# Mutating an antibody Fv against a CS domain

The target is the CS domain of cysteine and histidine-rich domain-containing protein 1 from Caenorhabditis elegans.

Target (residues unprefixed): VSKFREDWFSSNGFVTINVYCRGALPETANIVSDGHTVRVSMKHGFGNASVDLDYDLWDEVIPEESRVVIGERKVEISLKQKHGTGWPRLK

Starting Fv (heavy chain H: and light chain L:, each numbered sequentially): VH: QVQLQESGPGLVKPSQTLSLTCSFSGFSLSTRGYSAGWIRQPSGKGLEWLAHINRRDYKNYNPSLKSRLTISKDTSKNQVSLKITSVTAADTAVYFCARLRAAWLYFDSWGQGTLVTVSS VL: DIQMTQSTSSLSASVGDRVTITCRASQSIYGDLNWYQQKPGKAVKLLIYWTSNLQSGVPSRFSGSGSGTDYTLTISSLQQEDFATYFCQQAKSFPLTFGQGTKLEIK

A model of the two together, with the target as the first chain:
Amino acid sequence: VSKFREDWFSSNGFVTINVYCRGALPETANIVSDGHTVRVSMKHGFGNASVDLDYDLWDEVIPEESRVVIGERKVEISLKQKHGTGWPRLK
Amino acid sequence: QVQLQESGPGLVKPSQTLSLTCSFSGFSLSTRGYSAGWIRQPSGKGLEWLAHINRRDYKNYNPSLKSRLTISKDTSKNQVSLKITSVTAADTAVYFCARLRAAWLYFDSWGQGTLVTVSS
Amino acid sequence: DIQMTQSTSSLSASVGDRVTITCRASQSIYGDLNWYQQKPGKAVKLLIYWTSNLQSGVPSRFSGSGSGTDYTLTISSLQQEDFATYFCQQAKSFPLTFGQGTKLEIK
């Protein structure tokens, strides 16, 4: 179970999830999705820990147009919405 | 304990539509994080994923068969169905329904399978 | 599509043997690899998910390992009930695909 704080928002046809996780290693990031669920796995803590994040989303996304961006203080998961409508909640 | 039971026609003639139903007990198709789907196995051959459907009716199909497949569910009956149109002898197989752990994409519960033979 | 190859279609072994079954992906699958056991007339059973995680109720003599394109299922001390066909399945991308199977037979 993930212990990280997270928030999310939607804008410009994307749903963005910010996971406040330090020291994530971009080369270890693996994103898998069936279009409605998303799993992101990676090493964090400067390589000393692993995390698996999963999301059973409110609506469909397009995995091949989605991305994960690793920052110093957070991991940003940008999911391209298939339908482009506002989501009342993430899941 | 989750139980899955397939029901099918046994024998189908070429060019007809094959219809299958899977009944779940001990698990609700509305449960978050799970999908239900179909895998088939021709005699003496490997397993082929066909389709799956999640709690909100989002569907994924094997692209090699997509034009002939329709997956659907009836949440009130806790059932998932598959139709395959225009069948040929190549569609002769044991058909399994299975529960998929959605984000992790493994099938953690399977039915016993039902044989469908396509023959004149 | 990611093709999964189990180079050995059939193995013969005796009770008590250590058995290793291999599976190779046509491209890296980042550990998204599952193992299943199939016996005739029975429901298929999940053994291992995500390379090395043992499914609840599966005996500890089963283990999985691997990375990149190369994965193995190991049975540390073969039991009579382990004679079955074993399939790998990749979970990295659609379509989900299975290896052709490795049938484990009694010697």

All structures and binding changes here are computed predictions, not laboratory measurements.

## Mutant 1

What does H:W104F, in CDR-H3, do to the starting design?

Result: It is computed to be unfavorable. Phenylalanine stays aromatic but lacks tryptophan's hydrogen-bond donor. Neither design has a reliable placement on the target, so contacts cannot explain the difference.

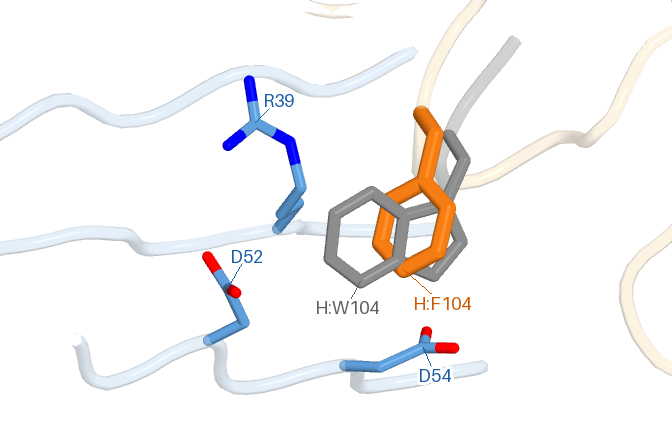
H:W104F with target R39, D52 and D54; close-ups show the old side chain in gray, the new in orange and target residues in blue. Dashes in these pictures mark polar contacts in a single prediction; the text goes by what most predictions agree on, which may be fewer bonds.

## Mutant 2

How does H:L105Q, next along CDR-H3, fare?

Result: The mutation is predicted to be damaging. A polar amide replaces a hydrophobic side chain, and the binding mode remains uncertain.

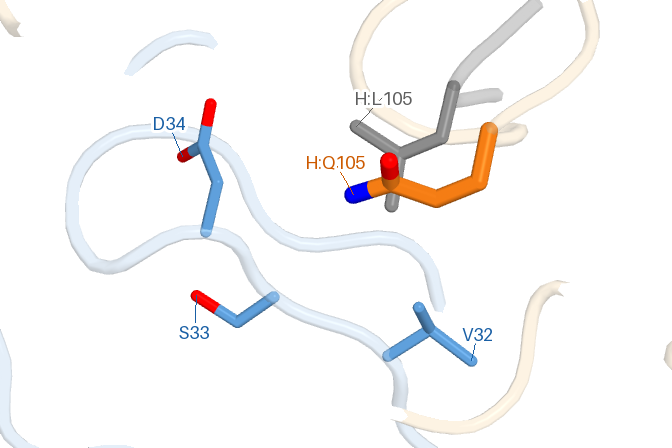
H:L105Q with target V32, S33 and D34.

## Mutant 3

What follows from H:W104A + L:F94R, in CDR-H3 and CDR-L3?

Result: Against the start, the pair is computed to be unfavorable. Two aromatics give way to a methyl group and a positive charge, with no dependable contacts to interpret.

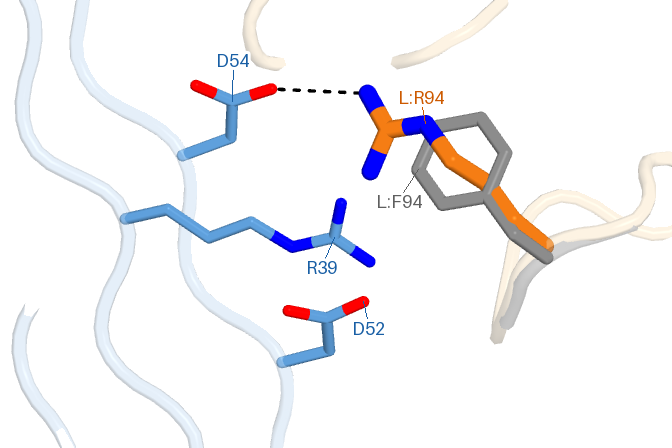
L:F94R with target R39, D52 and D54, the old binder overlaid on the new pose.

## Mutant 4

Does H:R56A, in CDR-H2, help or hurt?

Result: Trimming this arginine is predicted to be damaging. The Fv still has no settled position, leaving the cause unclear.

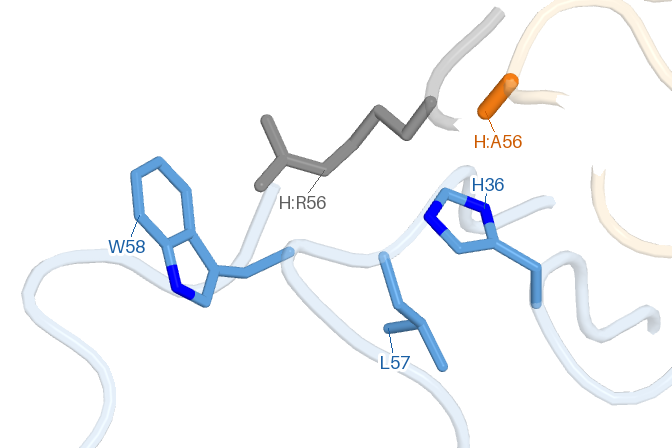
H:R56A with target H36, L57 and W58.

## Mutant 5

What is the effect of L:W50H, in CDR-L2?

Result: The smaller, more polar ring is computed to be unfavorable, again without a trustworthy interface.

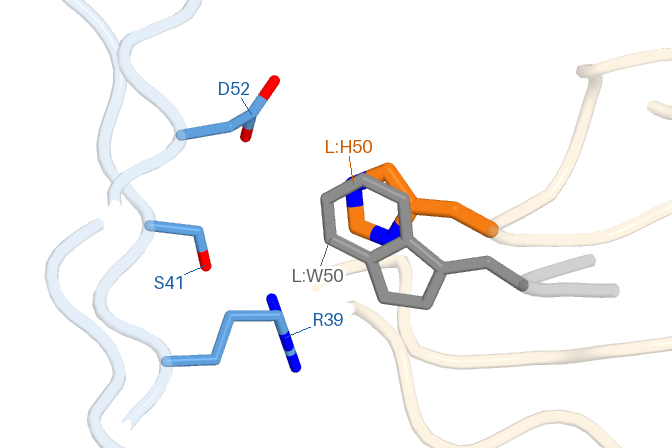
L:W50H with target R39, S41 and D52.

## Mutant 6

How does H:R32D + H:N60Y, in CDR-H1 and CDR-H2, compare with the start?

Result: Reversing a charge while adding a ring is predicted to be damaging. The docking stays unresolved.

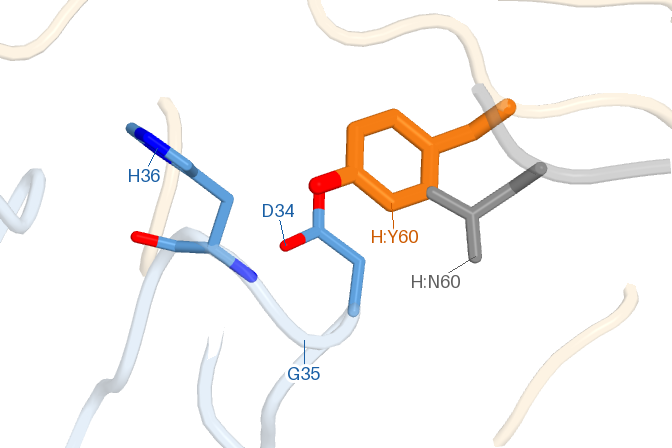
H:N60Y with target D34, G35 and H36.

## Mutant 7

What about L:W50N + L:K92F, in CDR-L2 and CDR-L3?

Result: This mutant is computed to be unfavorable. One loop loses an aromatic and the other trades its charge for one, but no credible complex emerges.

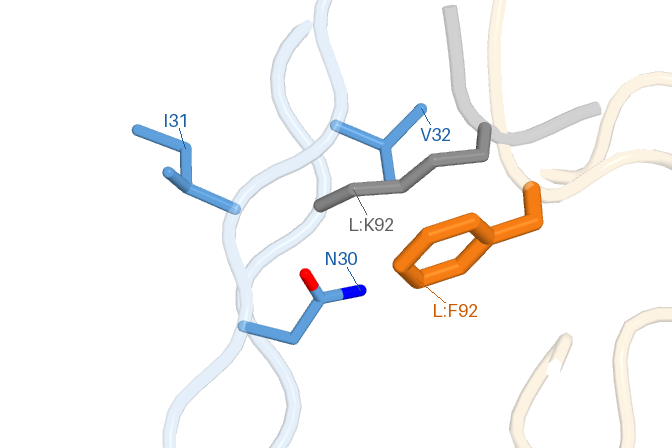
L:K92F with target N30, I31 and V32.

## Mutant 8

What happens with L:A91F + L:F94H, both in CDR-L3?

Result: Added bulk at L:91 with added polarity at L:94 is predicted to be damaging. The placement is too uncertain to say why.

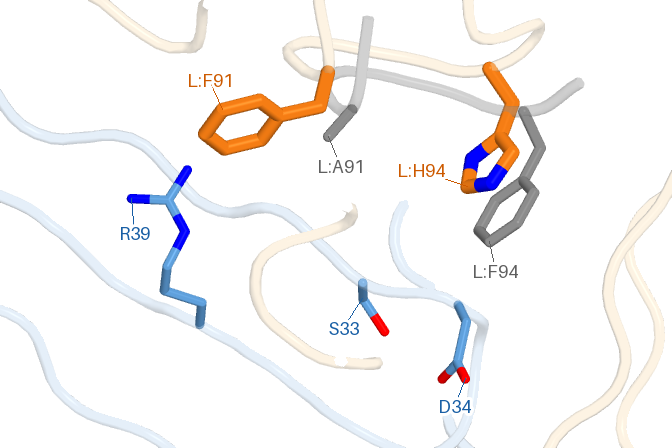
L:A91F + L:F94H with target S33, D34 and R39.

## Mutant 9

How does H:G33R + L:W50R, in CDR-H1 and CDR-L2, fare?

Result: The pair is predicted to be strongly advantageous and becomes the current lead. A well-defined interface appears. H:R33 forms a salt bridge with target D54 and hydrogen-bonds through its backbone to D56, although it lies near the positive K91. L:R50 rests against D52 in another salt bridge.

The arginines probably anchor the Fv along this acidic strand, offering a charge that histidine or asparagine at L:50 would not reliably supply. Neither mutation can be credited alone.

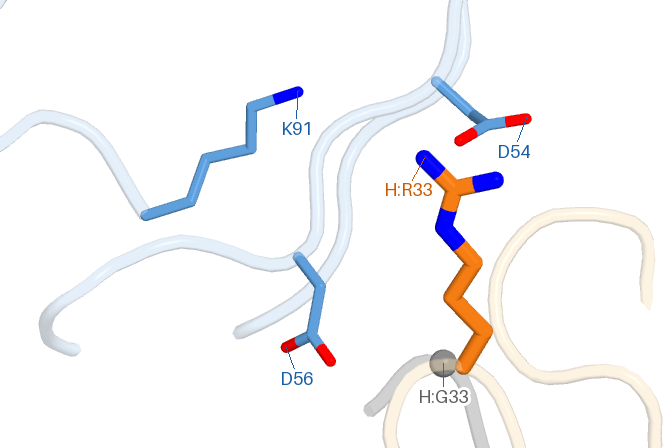
H:G33R with target D54, D56 and K91.

## Mutant 10

What does H:Y58R + L:D32N, in CDR-H2 and CDR-L1, do to the current lead?

Result: It is predicted to be severely damaging. In the lead, H:Y58 lies against target H36 and E60 and hydrogen-bonds to D59, while L:D32 hydrogen-bonds to N30 and pairs with the positive R39. With the ring and the carboxylate gone, the defined binding mode disappears. Either substitution could be responsible.

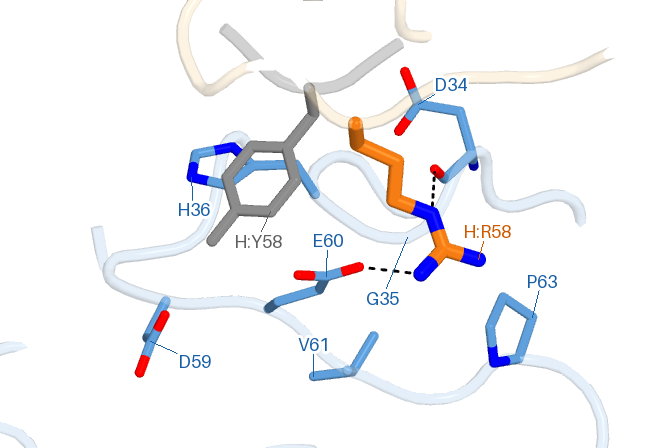
H:Y58R with target residues including H36, D59 and E60.

## Mutant 11

What comes of H:N60H + H:L105R, in CDR-H2 and CDR-H3?

Result: The pair is predicted to be tolerated, with essentially no change, and is not kept. H:H60 sits against target D34, which asparagine only grazed. H:R105 exchanges leucine's faint contact with V32 for a position near the like-charged R39, and H:A103 loses its packing there. Gains and losses may cancel.

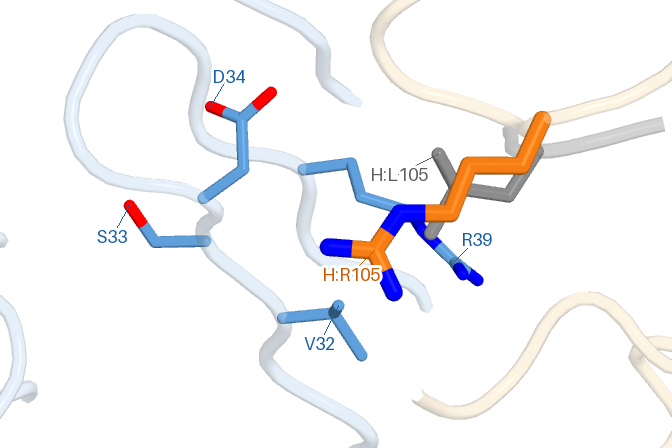
H:L105R with target V32, S33, D34 and R39.

## Mutant 12

Does H:R32L + L:Y30N, in CDR-H1 and CDR-L1, help or hurt?

Result: Together they are computed to be unfavorable. H:R32 only brushes target D56 and K91, and leucine still brushes D56. L:Y30 leans on target N30, which the shorter asparagine scarcely reaches. Hydrogen bonds from H:W104 to D54, L:D32 to N30 and the L:A91 backbone to R39 also vanish, suggesting wider loosening.

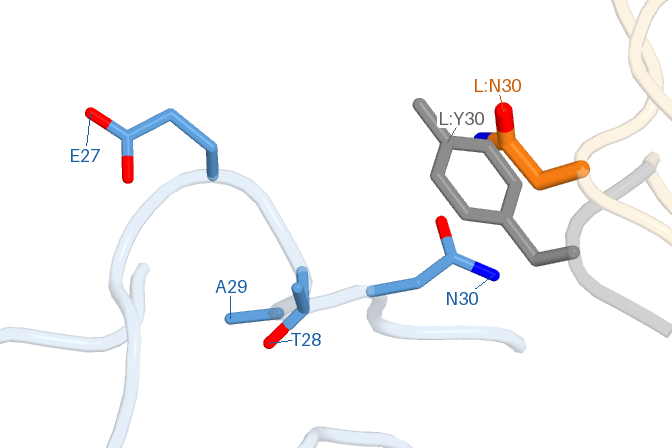
L:Y30N with target E27, T28, A29 and N30.

## Mutant 13

What is the effect of H:L105F, in CDR-H3?

Result: It is computed to be favorable and joins the current lead. Where leucine hardly meets target V32, phenylalanine lies against both V32 and D34. H:H52 also gains a hydrogen bond to D34, although L:D32 loses its bond to N30. The broad ring probably covers this strand's surface more fully, and here the gain belongs to a single mutation.

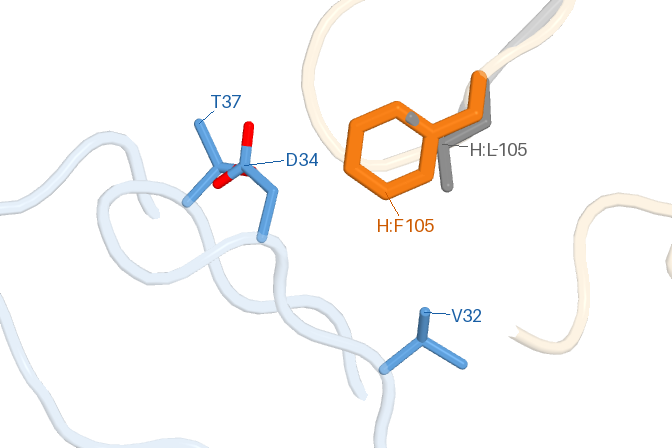
H:L105F with target V32, D34 and T37.

## Mutant 14

How does H:W104Y + L:Y30Q, in CDR-H3 and CDR-L1, compare with that lead?

Result: Predicted to be advantageous, this mutant becomes the current lead. H:Y104 preserves tryptophan's contacts with target R39, D52 and D54, including the hydrogen bond to D54. L:Q30 keeps tyrosine's contact with N30 and adds a hydrogen bond to the A29 backbone, while L:D32 regains its bond to N30.

These gains may outweigh a lost salt bridge between H:R101 and D54, but the two mutations' shares are unknown.

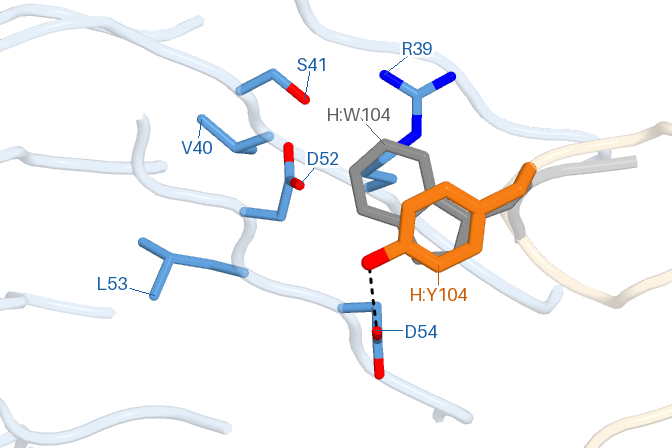
H:W104Y with target residues including R39, D52 and D54.

## Mutant 15

What follows from H:N54Q + L:D32L, in CDR-H2 and CDR-L1?

Result: The combination is computed to be highly unfavorable. H:Q54 firms up a marginal contact with target H36 and hydrogen-bonds to D34. L:L32 still touches R39, but forfeits aspartate's salt bridge there and its hydrogen bond to N30. The bonds from H:Y104 to D54 and L:K92 to N30 go too.

Both mutants lacking L:D32 fall sharply, suggesting that R39 needs an acidic partner, though each carries a second mutation.

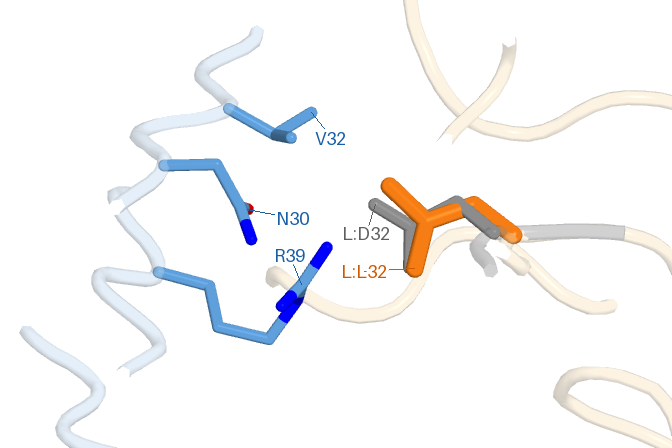
L:D32L with target N30, V32 and R39.

## Mutant 16

What happens with H:Y104F + H:F105R, both in CDR-H3?

Result: This pair is predicted to be very damaging. H:F104 keeps tyrosine's packing but, lacking the hydroxyl, cannot hydrogen-bond to target D54. H:R105 still meets V32 and bonds to the S33 backbone, yet no longer covers D34. Hydrogen bonds from H:H52 to D34, H:R56 to L57 and H:A103 to T37 are also lost. Both mutations may contribute.

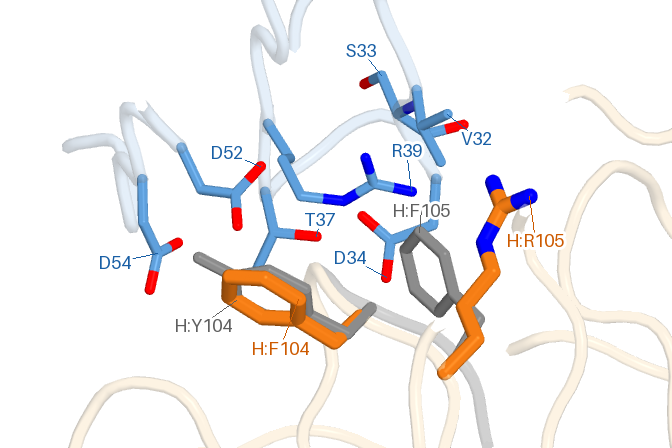
H:Y104F + H:F105R with target residues including V32, S33, D34 and D54.

## Mutant 17

What about L:Q30Y + L:K92R, in CDR-L1 and CDR-L3?

Result: The mutant is computed to be unfavorable. L:R92 keeps lysine's hydrogen bond to target N30 and adds packing. The restored L:Y30 makes no consistent contact, giving up glutamine's hold on A29 and N30, and L:D32 loses its bond to N30. This suggests that glutamine suits L:30, without isolating its effect.

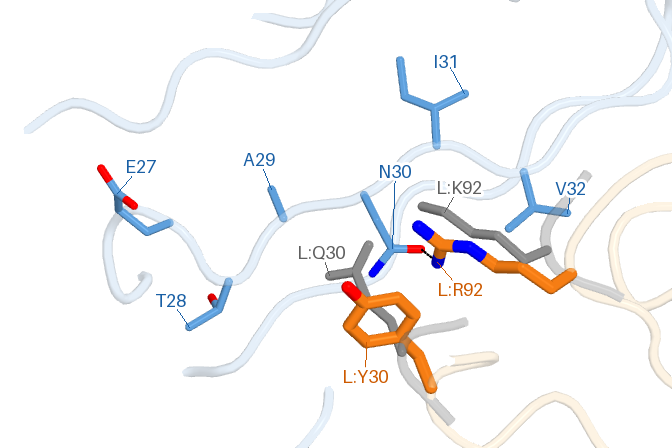
L:Q30Y + L:K92R with target residues E27 through V32.

## Mutant 18

How does H:Y104W + H:F105N, in CDR-H3, fare?

Result: It is computed to be slightly unfavorable. H:W104 stays against target R39 and D52 and keeps the hydrogen bond to D54. H:N105 merely skims V32, where phenylalanine spanned V32 through D34.

H:H52, H:R56 and H:A103 lose the same bonds as in mutant 16, yet the penalty is much smaller. The retained D54 bond may explain this, as may the absence of arginine at H:105.

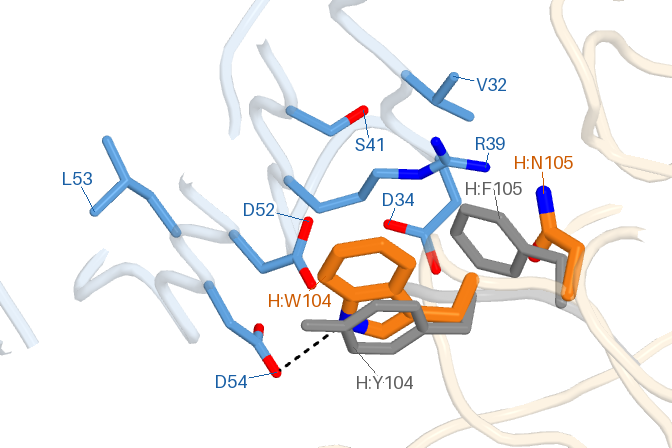
H:Y104W + H:F105N with target residues including V32, D34, R39 and D54.

## What this target wants

The best design is mutant 14, carrying H:G33R + H:W104Y + H:L105F + L:Y30Q + L:W50R. Relative to the start, this set is predicted to be strongly advantageous, with a confidently modelled interface.

Final Fv: VH: QVQLQESGPGLVKPSQTLSLTCSFSGFSLSTRRYSAGWIRQPSGKGLEWLAHINRRDYKNYNPSLKSRLTISKDTSKNQVSLKITSVTAADTAVYFCARLRAAYFYFDSWGQGTLVTVSS VL: DIQMTQSTSSLSASVGDRVTITCRASQSIQGDLNWYQQKPGKAVKLLIYRTSNLQSGVPSRFSGSGSGTDYTLTISSLQQEDFATYFCQQAKSFPLTFGQGTKLEIK

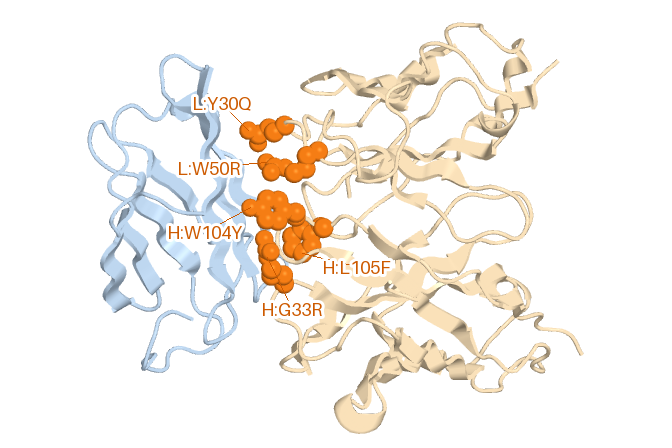
The final complex, with the target pale blue, the binder pale orange and side chains that differ from the start as orange spheres.

The predictions favor matched charges: arginines at H:33 and L:50, introduced together opposite the target's acidic strand, and aspartate at L:32 facing R39. In the final model, L:R50 pairs with D52 and H:R55 with D56, although H:R33 is no longer among the main contacts.

They also favor aromatic cover: phenylalanine at H:105 over V32 through D34, with L:F94 also on S33 and D34, and a ring at H:104 that can donate a hydrogen bond to D54. Polar groups complete the interface. L:Q30 and L:K92 engage the A29–N30 stretch, H:H52 and H:N60 bond to D34, H:R56 and H:Y58 hold the L57–D59 loop, and the H:A103 backbone bonds to T37 and R39.

The changes to avoid, all inferred from paired mutations, are removing the acid at L:32, replacing H:Y58 with arginine, losing the donor at H:104, and trading the H:105 ring for a charged or small polar side chain.